Side-chain swaps in an antibody Fv against a lumazine-binding protein

A tyrosine on a helix, with an arginine and several lysines nearby, marks this site on a lumazine-binding protein from Desulforamulus aeronauticus. The sequence shown may be a single domain of that protein, and the binder is an antibody Fv. All structures and effects here come from computation and interface scoring, with nothing measured in the laboratory.

Target: MLILGLDLLIFQLGPNTYEKYILRKHIEKVMFVCNNYSWENYSGKEGMEFFSKDMQRILYLNDIKYNIQYIKENKVISKGYIDRINDIKTDGKKAQISLVSRRIITDIKSTADFKTLMVISLYKENNKWIIDNIIFSKKEVL

Starting Fv: VH: QVQLQQSGPELVRPGASVKMSCKASGYTFDDYFMHWVKQRPGQALEWIGMILLVLDSTTLNQKFRGKATLNVDKSSNTAYMQLSSLTSEDSAVYYCARADEPIDYWGQGTTLTVSS VL: DIQMTQSPASLSASVGETVTITCRASENIGRYLTWYQQKQGKSPQLLVYNANNLREGVPSRFSGSGSGTQFSLKINSLQPEDFGGYFCQHHKKSPWTFGGGTKLEVK

Co-folded model of the target and the binder:
Amino acid sequence: MLILGLDLLIFQLGPNTYEKYILRKHIEKVMFVCNNYSWENYSGKEGMEFFSKDMQRILYLNDIKYNIQYIKENKVISKGYIDRINDIKTDGKKAQISLVSRRIITDIKSTADFKTLMVISLYKENNKWIIDNIIFSKKEVL
Amino acid sequence: QVQLQQSGPELVRPGASVKMSCKASGYTFDDYFMHWVKQRPGQALEWIGMILLVLDSTTLNQKFRGKATLNVDKSSNTAYMQLSSLTSEDSAVYYCARADEPIDYWGQGTTLTVSS
Amino acid sequence: DIQMTQSPASLSASVGETVTITCRASENIGRYLTWYQQKQGKSPQLLVYNANNLREGVPSRFSGSGSGTQFSLKINSLQPEDFGGYFCQHHKKSPWTFGGGTKLEVK
Repeated sequence: MLILGLDLLIFQLGPNTYEKYILRKHIEKVMFVCNNYSWENYSGKEGMEFFSKDMQRILYLNDIKYNIQYIKENKVISKGYIDRINDIKTDGKKAQISLVSRRIITDIKSTADFKTLMVISLYKENNKWIIDNIIFSKKEVL
Repeated sequence: QVQLQQSGPELVRPGASVKMSCKASGYTFDDYFMHWVKQRPGQALEWIGMILLVLDSTTLNQKFRGKATLNVDKSSNTAYMQLSSLTSEDSAVYYCARADEPIDYWGQGTTLTVSS
Repeated sequence: DIQMTQSPASLSASVGETVTITCRASENIGRYLTWYQQKQGKSPQLLVYNANNLREGVPSRFSGSGSGTQFSLKINSLQPEDFGGYFCQHHKKSPWTFGGGTKLEVK
């Protein structure tokens, strides 16, 4: 009853309210899959299905290309969290999400704990939300 | 020395399929993109698609969906392109090309002639 | 799709002259534009990548410039080996598209 009642209330608030709820759950899954890994199982392919083909290329060129061997050699462990979601804007076909992420990265030398503001652009294709751009702000070292 | 050696010219009938190869040497095959490009006289070159080998990720130009299929065999450092349901519009020179970010090395080209 | 408009389509010049070829993108592509040379019957060769970076081994008489939607390839003091085809390509987002090309011919 409670779960069903809450779902009905969300639907009554309008289609954009429901789509914002779907986007919130989607971005929570994306951030969990992409920012939580260990050197023992990291392949560089984790979470790539959430991104457009263009974004996969950009992520490879700017990040994955340099990191696969580094992560293995330095025994990197990454834990990622969403600190907060600031805003979700959508017309049902395109979306933009502003959030603050937190990452705790441990390697053989040290631990880094930092927050980053992210602005994420998405579009809907075949009833799936696809990330096509990410803008990062300055890291806030904790 | 980076080399991309493409398979020889093809003469085929309309409605058939053809599979072209591109054998790479002189570099670490998996670290780069492999692109395919179509060139017809009097027309701009057309990008067919690419494979990002590290991620096993293929991007195909929508114009070539249902026409072109891109594959690789990493053990032989060879990329393949299959073209199906051939028409005279498919007669062209086809290039494979390596890229780090932009395309930086091109194969010698494979000439395809589709003739009745 | 991002359309690339290249001009001129053909150009006659003498050895020693300076020529400029332009490409215009239908939308902002930043600096994600690359120039190729293609001599008749040969594969294309990379000249300038990401708008203004010369490939190693390309003579310094070649230069690229521009960003956003307007880009130029300049060839100072043309040499006999510079005659042939030239085209641009953007690599901002899929699909990649090419300019229509410029045929540079000896006058």

Numbering is sequential along each chain. Binder residues are marked VH or VL, and unmarked residues belong to the target. At the start, VH F33, VH L52 and VH V54 gather around Y60, while VH F33, VH M50 and VL W96 lie against R57. This design is the first running best.

The first mutant combines VH L52P, VH S57D and VL H91N, and is far inferior by the score. Beforehand, VH L52 rests on Y60, VH S57 hydrogen-bonds to Q56 and VL H91 grazes R57. The mutant cannot be placed reliably on the target. Proline may distort CDR-H2, but any of the swaps could contribute.

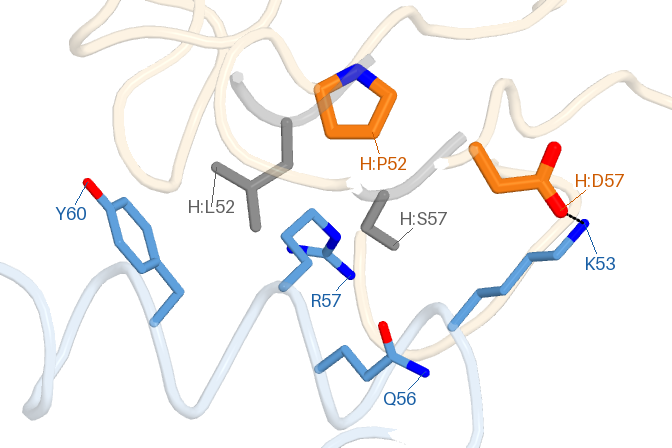
VH S57D and VH L52P near K53, Q56, R57 and Y60, with old side chains in gray, new ones in orange and target residues in blue. Throughout, dashed lines are the polar contacts of just the one model drawn; the description keeps to bonds found in a majority of the models.

With VH D31E and VH S57V, predicted affinity falls. VH E31 only brushes Y60, where the aspartate makes a backbone hydrogen bond. VH V57 lies against K53 and Q56 but has no hydroxyl to bond with the glutamine. Either lost bond could account for the decline.

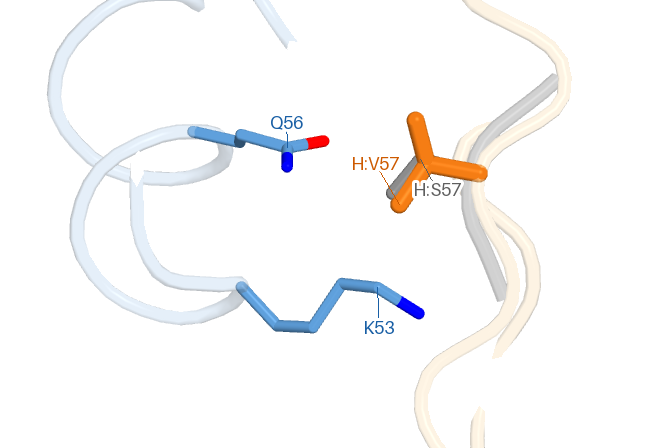
VH S57V beside K53 and Q56.

VH L55Q alone is predicted to be very harmful. The leucine nestles against K45, M48 and Q56, whereas the glutamine mutant has no dependable binding geometry. Methionine and the carbon stretches of its neighbors probably form a greasy patch that suits an amide poorly.

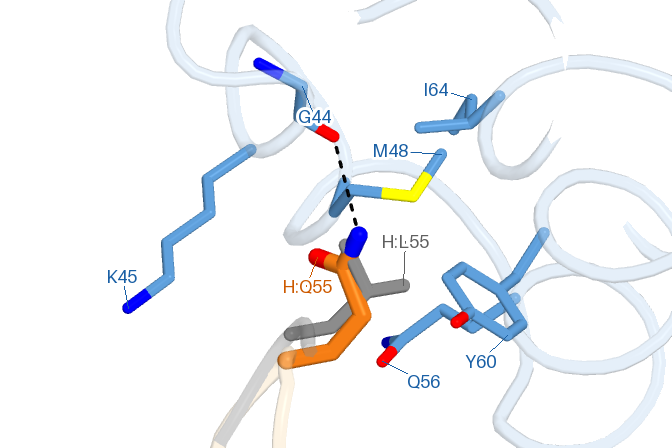
VH L55Q among K45, M48, Q56 and Y60.

Pairing VH D30N with VH F33M gives a mutant predicted to bind more tightly. VH position 30 makes no lasting contact in either form. VH M33 keeps the phenylalanine's contacts with R57 and L61 but leaves Y60. Around it, VH L52 shifts from Y60 to R57 and VH V54 gains a backbone hydrogen bond to K45, while the VH D31 bond to Y60 and the VH D56 salt bridge to K45 disappear. A flexible methionine may let the loops settle differently, though neither swap is tested alone. Both enter the running best.

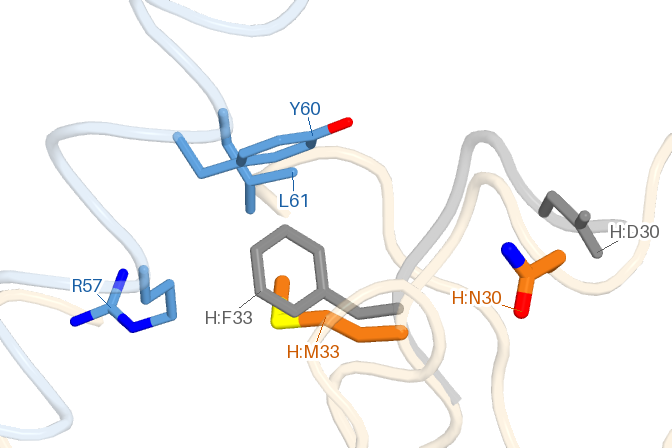
VH F33M and VH D30N with R57, Y60 and L61.

VH S57T with VL S94Y makes predicted affinity fall sharply. In the running best, VH S57 only skims K53 and Q56, but VL S94 holds D54 through both backbone and side-chain hydrogen bonds. No trustworthy complex emerges for the mutant. Tyrosine may be too large for the spot beside D54, although the threonine could share the blame.

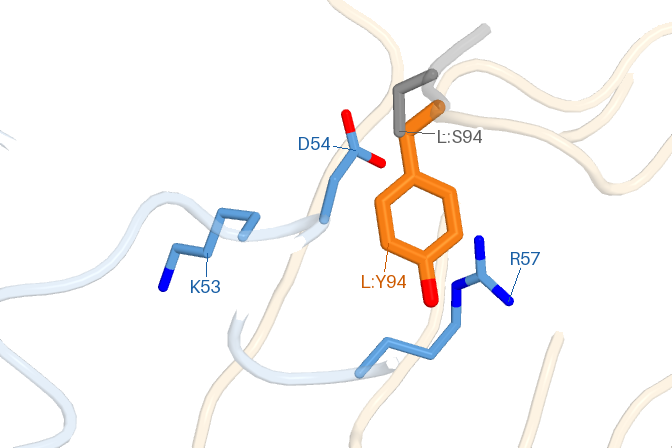
VL S94Y near K53, D54 and R57.

The mutant carrying VH L52Y and VH S57G is inferior by the score. The tyrosine keeps the leucine's contact with R57 and adds L61, while the glycine retains only a faint touch on K53. VH E101 also reaches L61, but VH M33 loses it, and VH L55 comes away from K45 and M48. The larger ring may be displacing its neighbors.

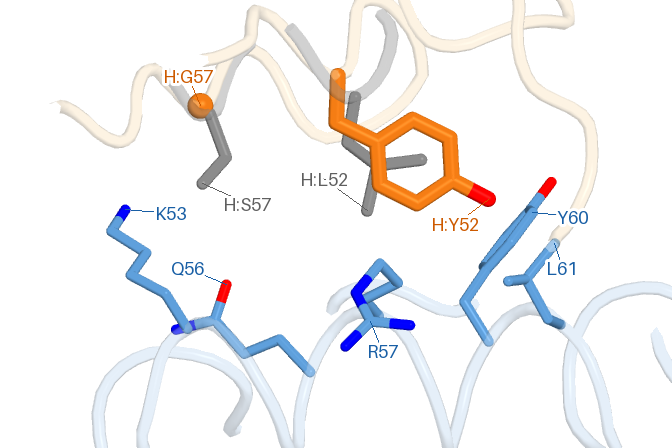
VH L52Y and VH S57G with K53, Q56, R57, Y60 and L61.

Together, VH V54Y, VH T58I and VL Y32L are predicted to be helpful. Where the valine leans only on Y60, VH Y54 spreads across S43, K45, Y60 and I68. It adds a hydrogen bond to the backbone of S43 and preserves the backbone bond to K45. VH I58 bonds to K53 through its backbone just as threonine does, and VL L32 gives up slight contacts with target I58 and N62. Elsewhere, VH D31 and VH L52 return to Y60, and VH M50 to R57. The contacts suggest the new tyrosine as the main cause without proving it. All three swaps are carried forward.

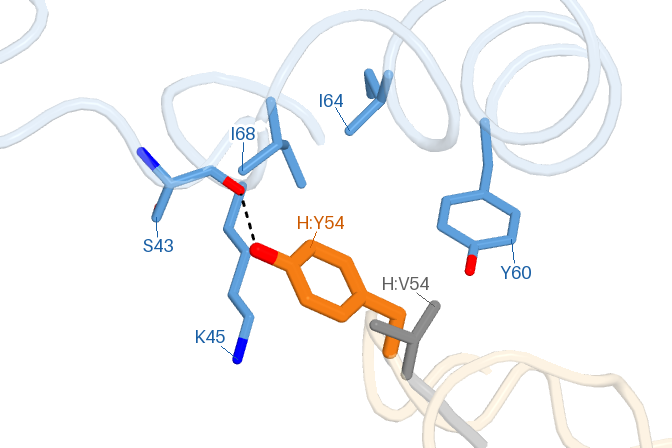
VH V54Y among S43, K45, Y60, I64 and I68.

A mutant with VH Y54L and the reversions VH I58T and VL L32Y is predicted to bind more weakly. The leucine still meets Y60 and I68 but lets go of S43 and K45, and a restored salt bridge from VH D56 to K45 does not compensate. The reversions leave their own contacts unchanged, which again hints that an aromatic ring reaching the target's loop is useful.

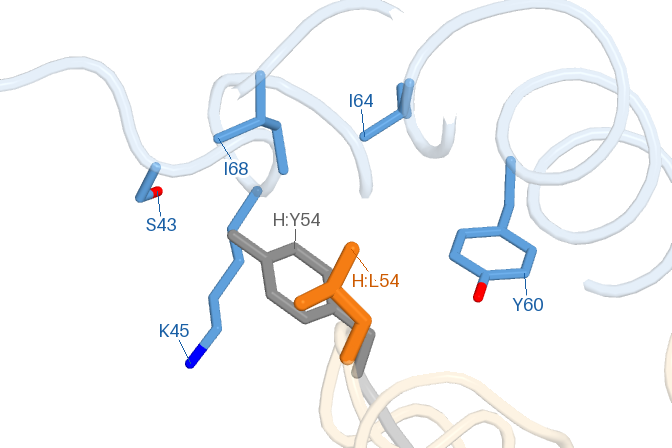
VH Y54L among S43, K45, Y60, I64 and I68.

On its own, VH I58V is predicted to be harmless, scoring about level with the running best. Both residues bond to K53 through the backbone, so a shorter side chain plausibly matters little. The isoleucine stays.

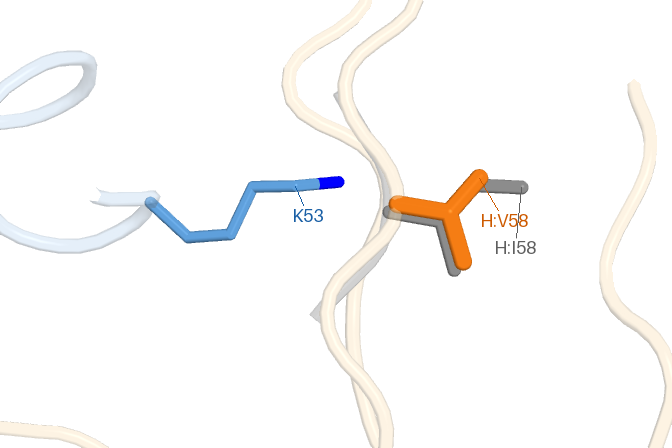
VH I58V next to K53.

Combining VH M50I, VH L52T and VH L55R is predicted to be very harmful. The original side chains together cover K45, M48, Q56, R57 and Y60, and the mutant's placement is too uncertain to read. Likely liabilities are a smaller nonpolar surface against R57 and Y60 and a positive charge beside K45, but their effects cannot be separated.

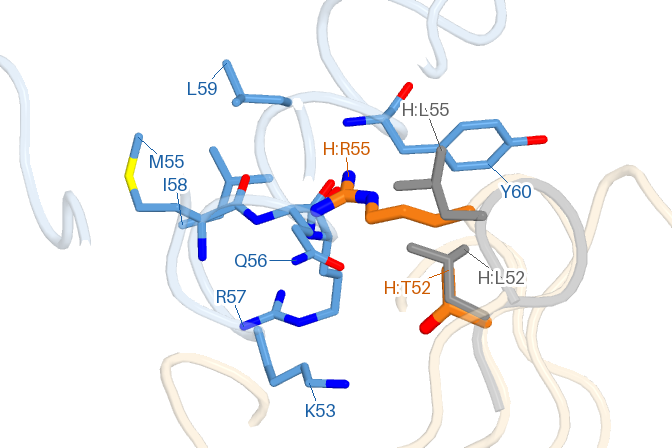
VH L55R and VH L52T laid onto the earlier design's pose, with target residues including K53, Q56, R57 and Y60.

With the single swap VH L52N, predicted affinity falls steeply. Leucine lies against both R57 and Y60, while asparagine hardly reaches R57. VH Y54 also stops packing against S43, and VH S57 loses the hydrogen bond it makes to Q56 in the running best. Since the two side chains have similar shapes, the cost probably comes from putting a polar amide where hydrocarbon fits.

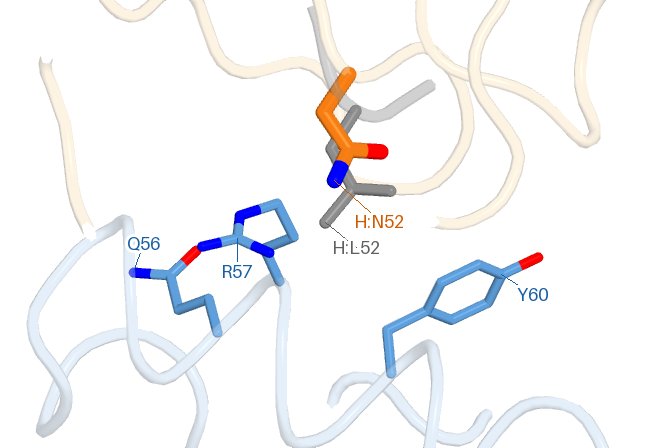
VH L52N beside Q56, R57 and Y60.

VH P102F, in CDR-H3, is superior by the score and joins the running best. Neither residue makes persistent contact with the target, so the contacts do not explain the gain. An effect on the loop's shape is one possibility.

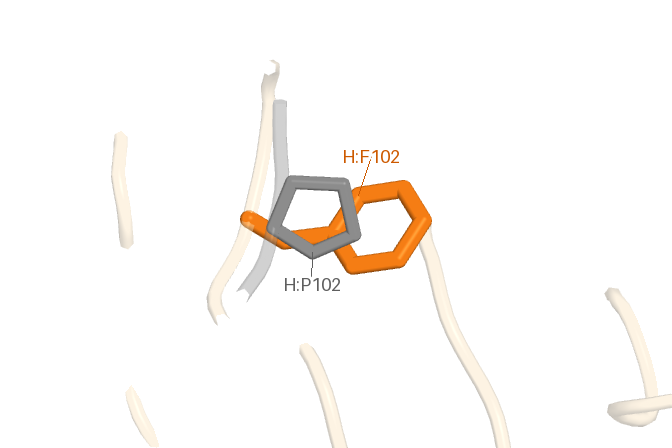
VH P102F, with no target residue close enough to draw.

VH L52Y, now by itself, is predicted to bind much more weakly. Tyrosine touches R57 and Y60 just as leucine does, but VH D31 loses its bond to Y60, VH M33 leaves L61 and VH L55 leaves K45. A new contact between VL K93 and D54 does not offset this. As in the earlier mutant with this swap, the ring appears to fit at its neighbors' expense.

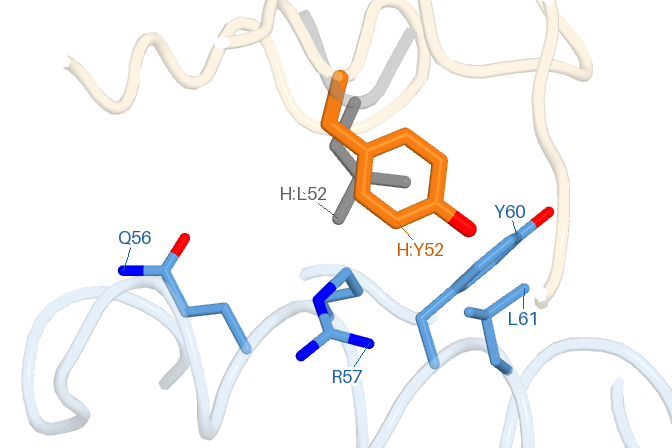
VH L52Y beside Q56, R57, Y60 and L61.

VH D100E plus VH E101R leaves predicted affinity about the same. Both positions start with only glancing contacts. VH E100 now forms a salt bridge with K65, and VH R101 rests on L61 while hydrogen-bonding to its backbone and to N62. VH D31 also meets K65, but VH M33 loses L61 and VH M50 loses R57. The gains at the edge seem to be cancelled by losses in the middle, and neither swap is kept.

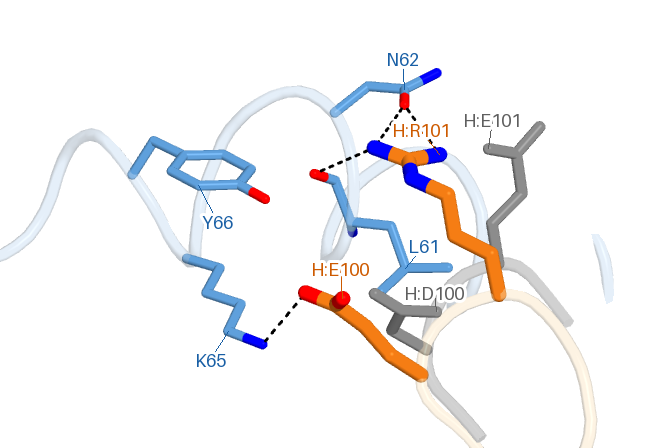
VH D100E and VH E101R with L61, N62, K65 and Y66.

The mutant bearing VH D31N, VH Y54F and VH S57D is far inferior by the score. VH N31 keeps the backbone bond to Y60. VH F54 retains most of the ring's contacts and adds G44, but without a hydroxyl it no longer engages S43. VH D57 trades the hydrogen bond to Q56 for packing and a salt bridge with K53. Meanwhile, VH L55 slips off Q56 and VH M33 off L61. The missing hydroxyls are plausible causes, though neither is isolated.

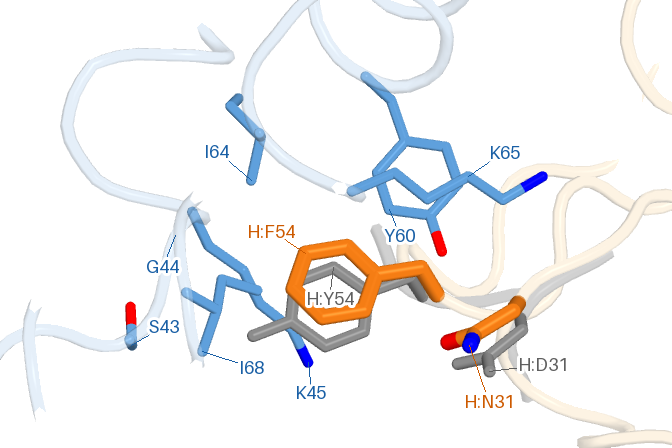
VH Y54F and VH D31N with target residues including S43, G44, K45, Y60 and I68.

The best design overall carries VH D30N, VH F33M, VH V54Y, VH T58I, VH P102F and VL Y32L. It has a confidently modelled interface and is predicted to bind far more tightly than the start.

Final Fv: VH: QVQLQQSGPELVRPGASVKMSCKASGYTFNDYMMHWVKQRPGQALEWIGMILLYLDSITLNQKFRGKATLNVDKSSNTAYMQLSSLTSEDSAVYYCARADEFIDYWGQGTTLTVSS VL: DIQMTQSPASLSASVGETVTITCRASENIGRLLTWYQQKQGKSPQLLVYNANNLREGVPSRFSGSGSGTQFSLKINSLQPEDFGGYFCQHHKKSPWTFGGGTKLEVK

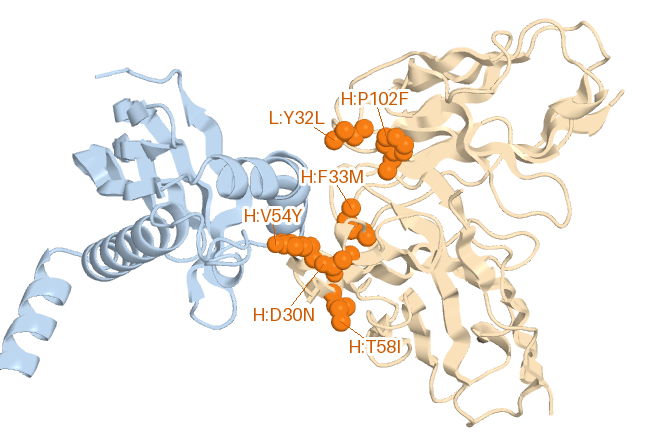
The whole final complex, with the target in pale blue, the binder in pale orange and side chains that differ from the start as orange spheres.

The predictions favor an interface led by CDR-H2, with nonpolar side chains of moderate size at its center. That means leucine at VH 52 against R57 and Y60, and leucine at VH 55 against K45, M48 and Q56. VH M33, VH M50 and VL W96 complete the cover over R57. Tyrosine appears best suited to VH 54, where it spans from Y60, I64 and I68 to the backbone of S43. Phenylalanine is preferred to proline at VH 102, for reasons that remain unclear.

Around this core, the favored designs keep small serines at VH 57 and VL 94 for hydrogen bonds to Q56 and D54. Backbone bonds come from VH 31, VL 92 and VH 58, the last of which accepts isoleucine or valine. The predictions argue against polar residues at VH 52 or VH 55, against tyrosine at VH 52 and, less certainly, against replacing either serine. Although the site is rich in lysines, no mutant that gains a salt bridge to one comes out ahead, so preserving the central packing looks like the better priority.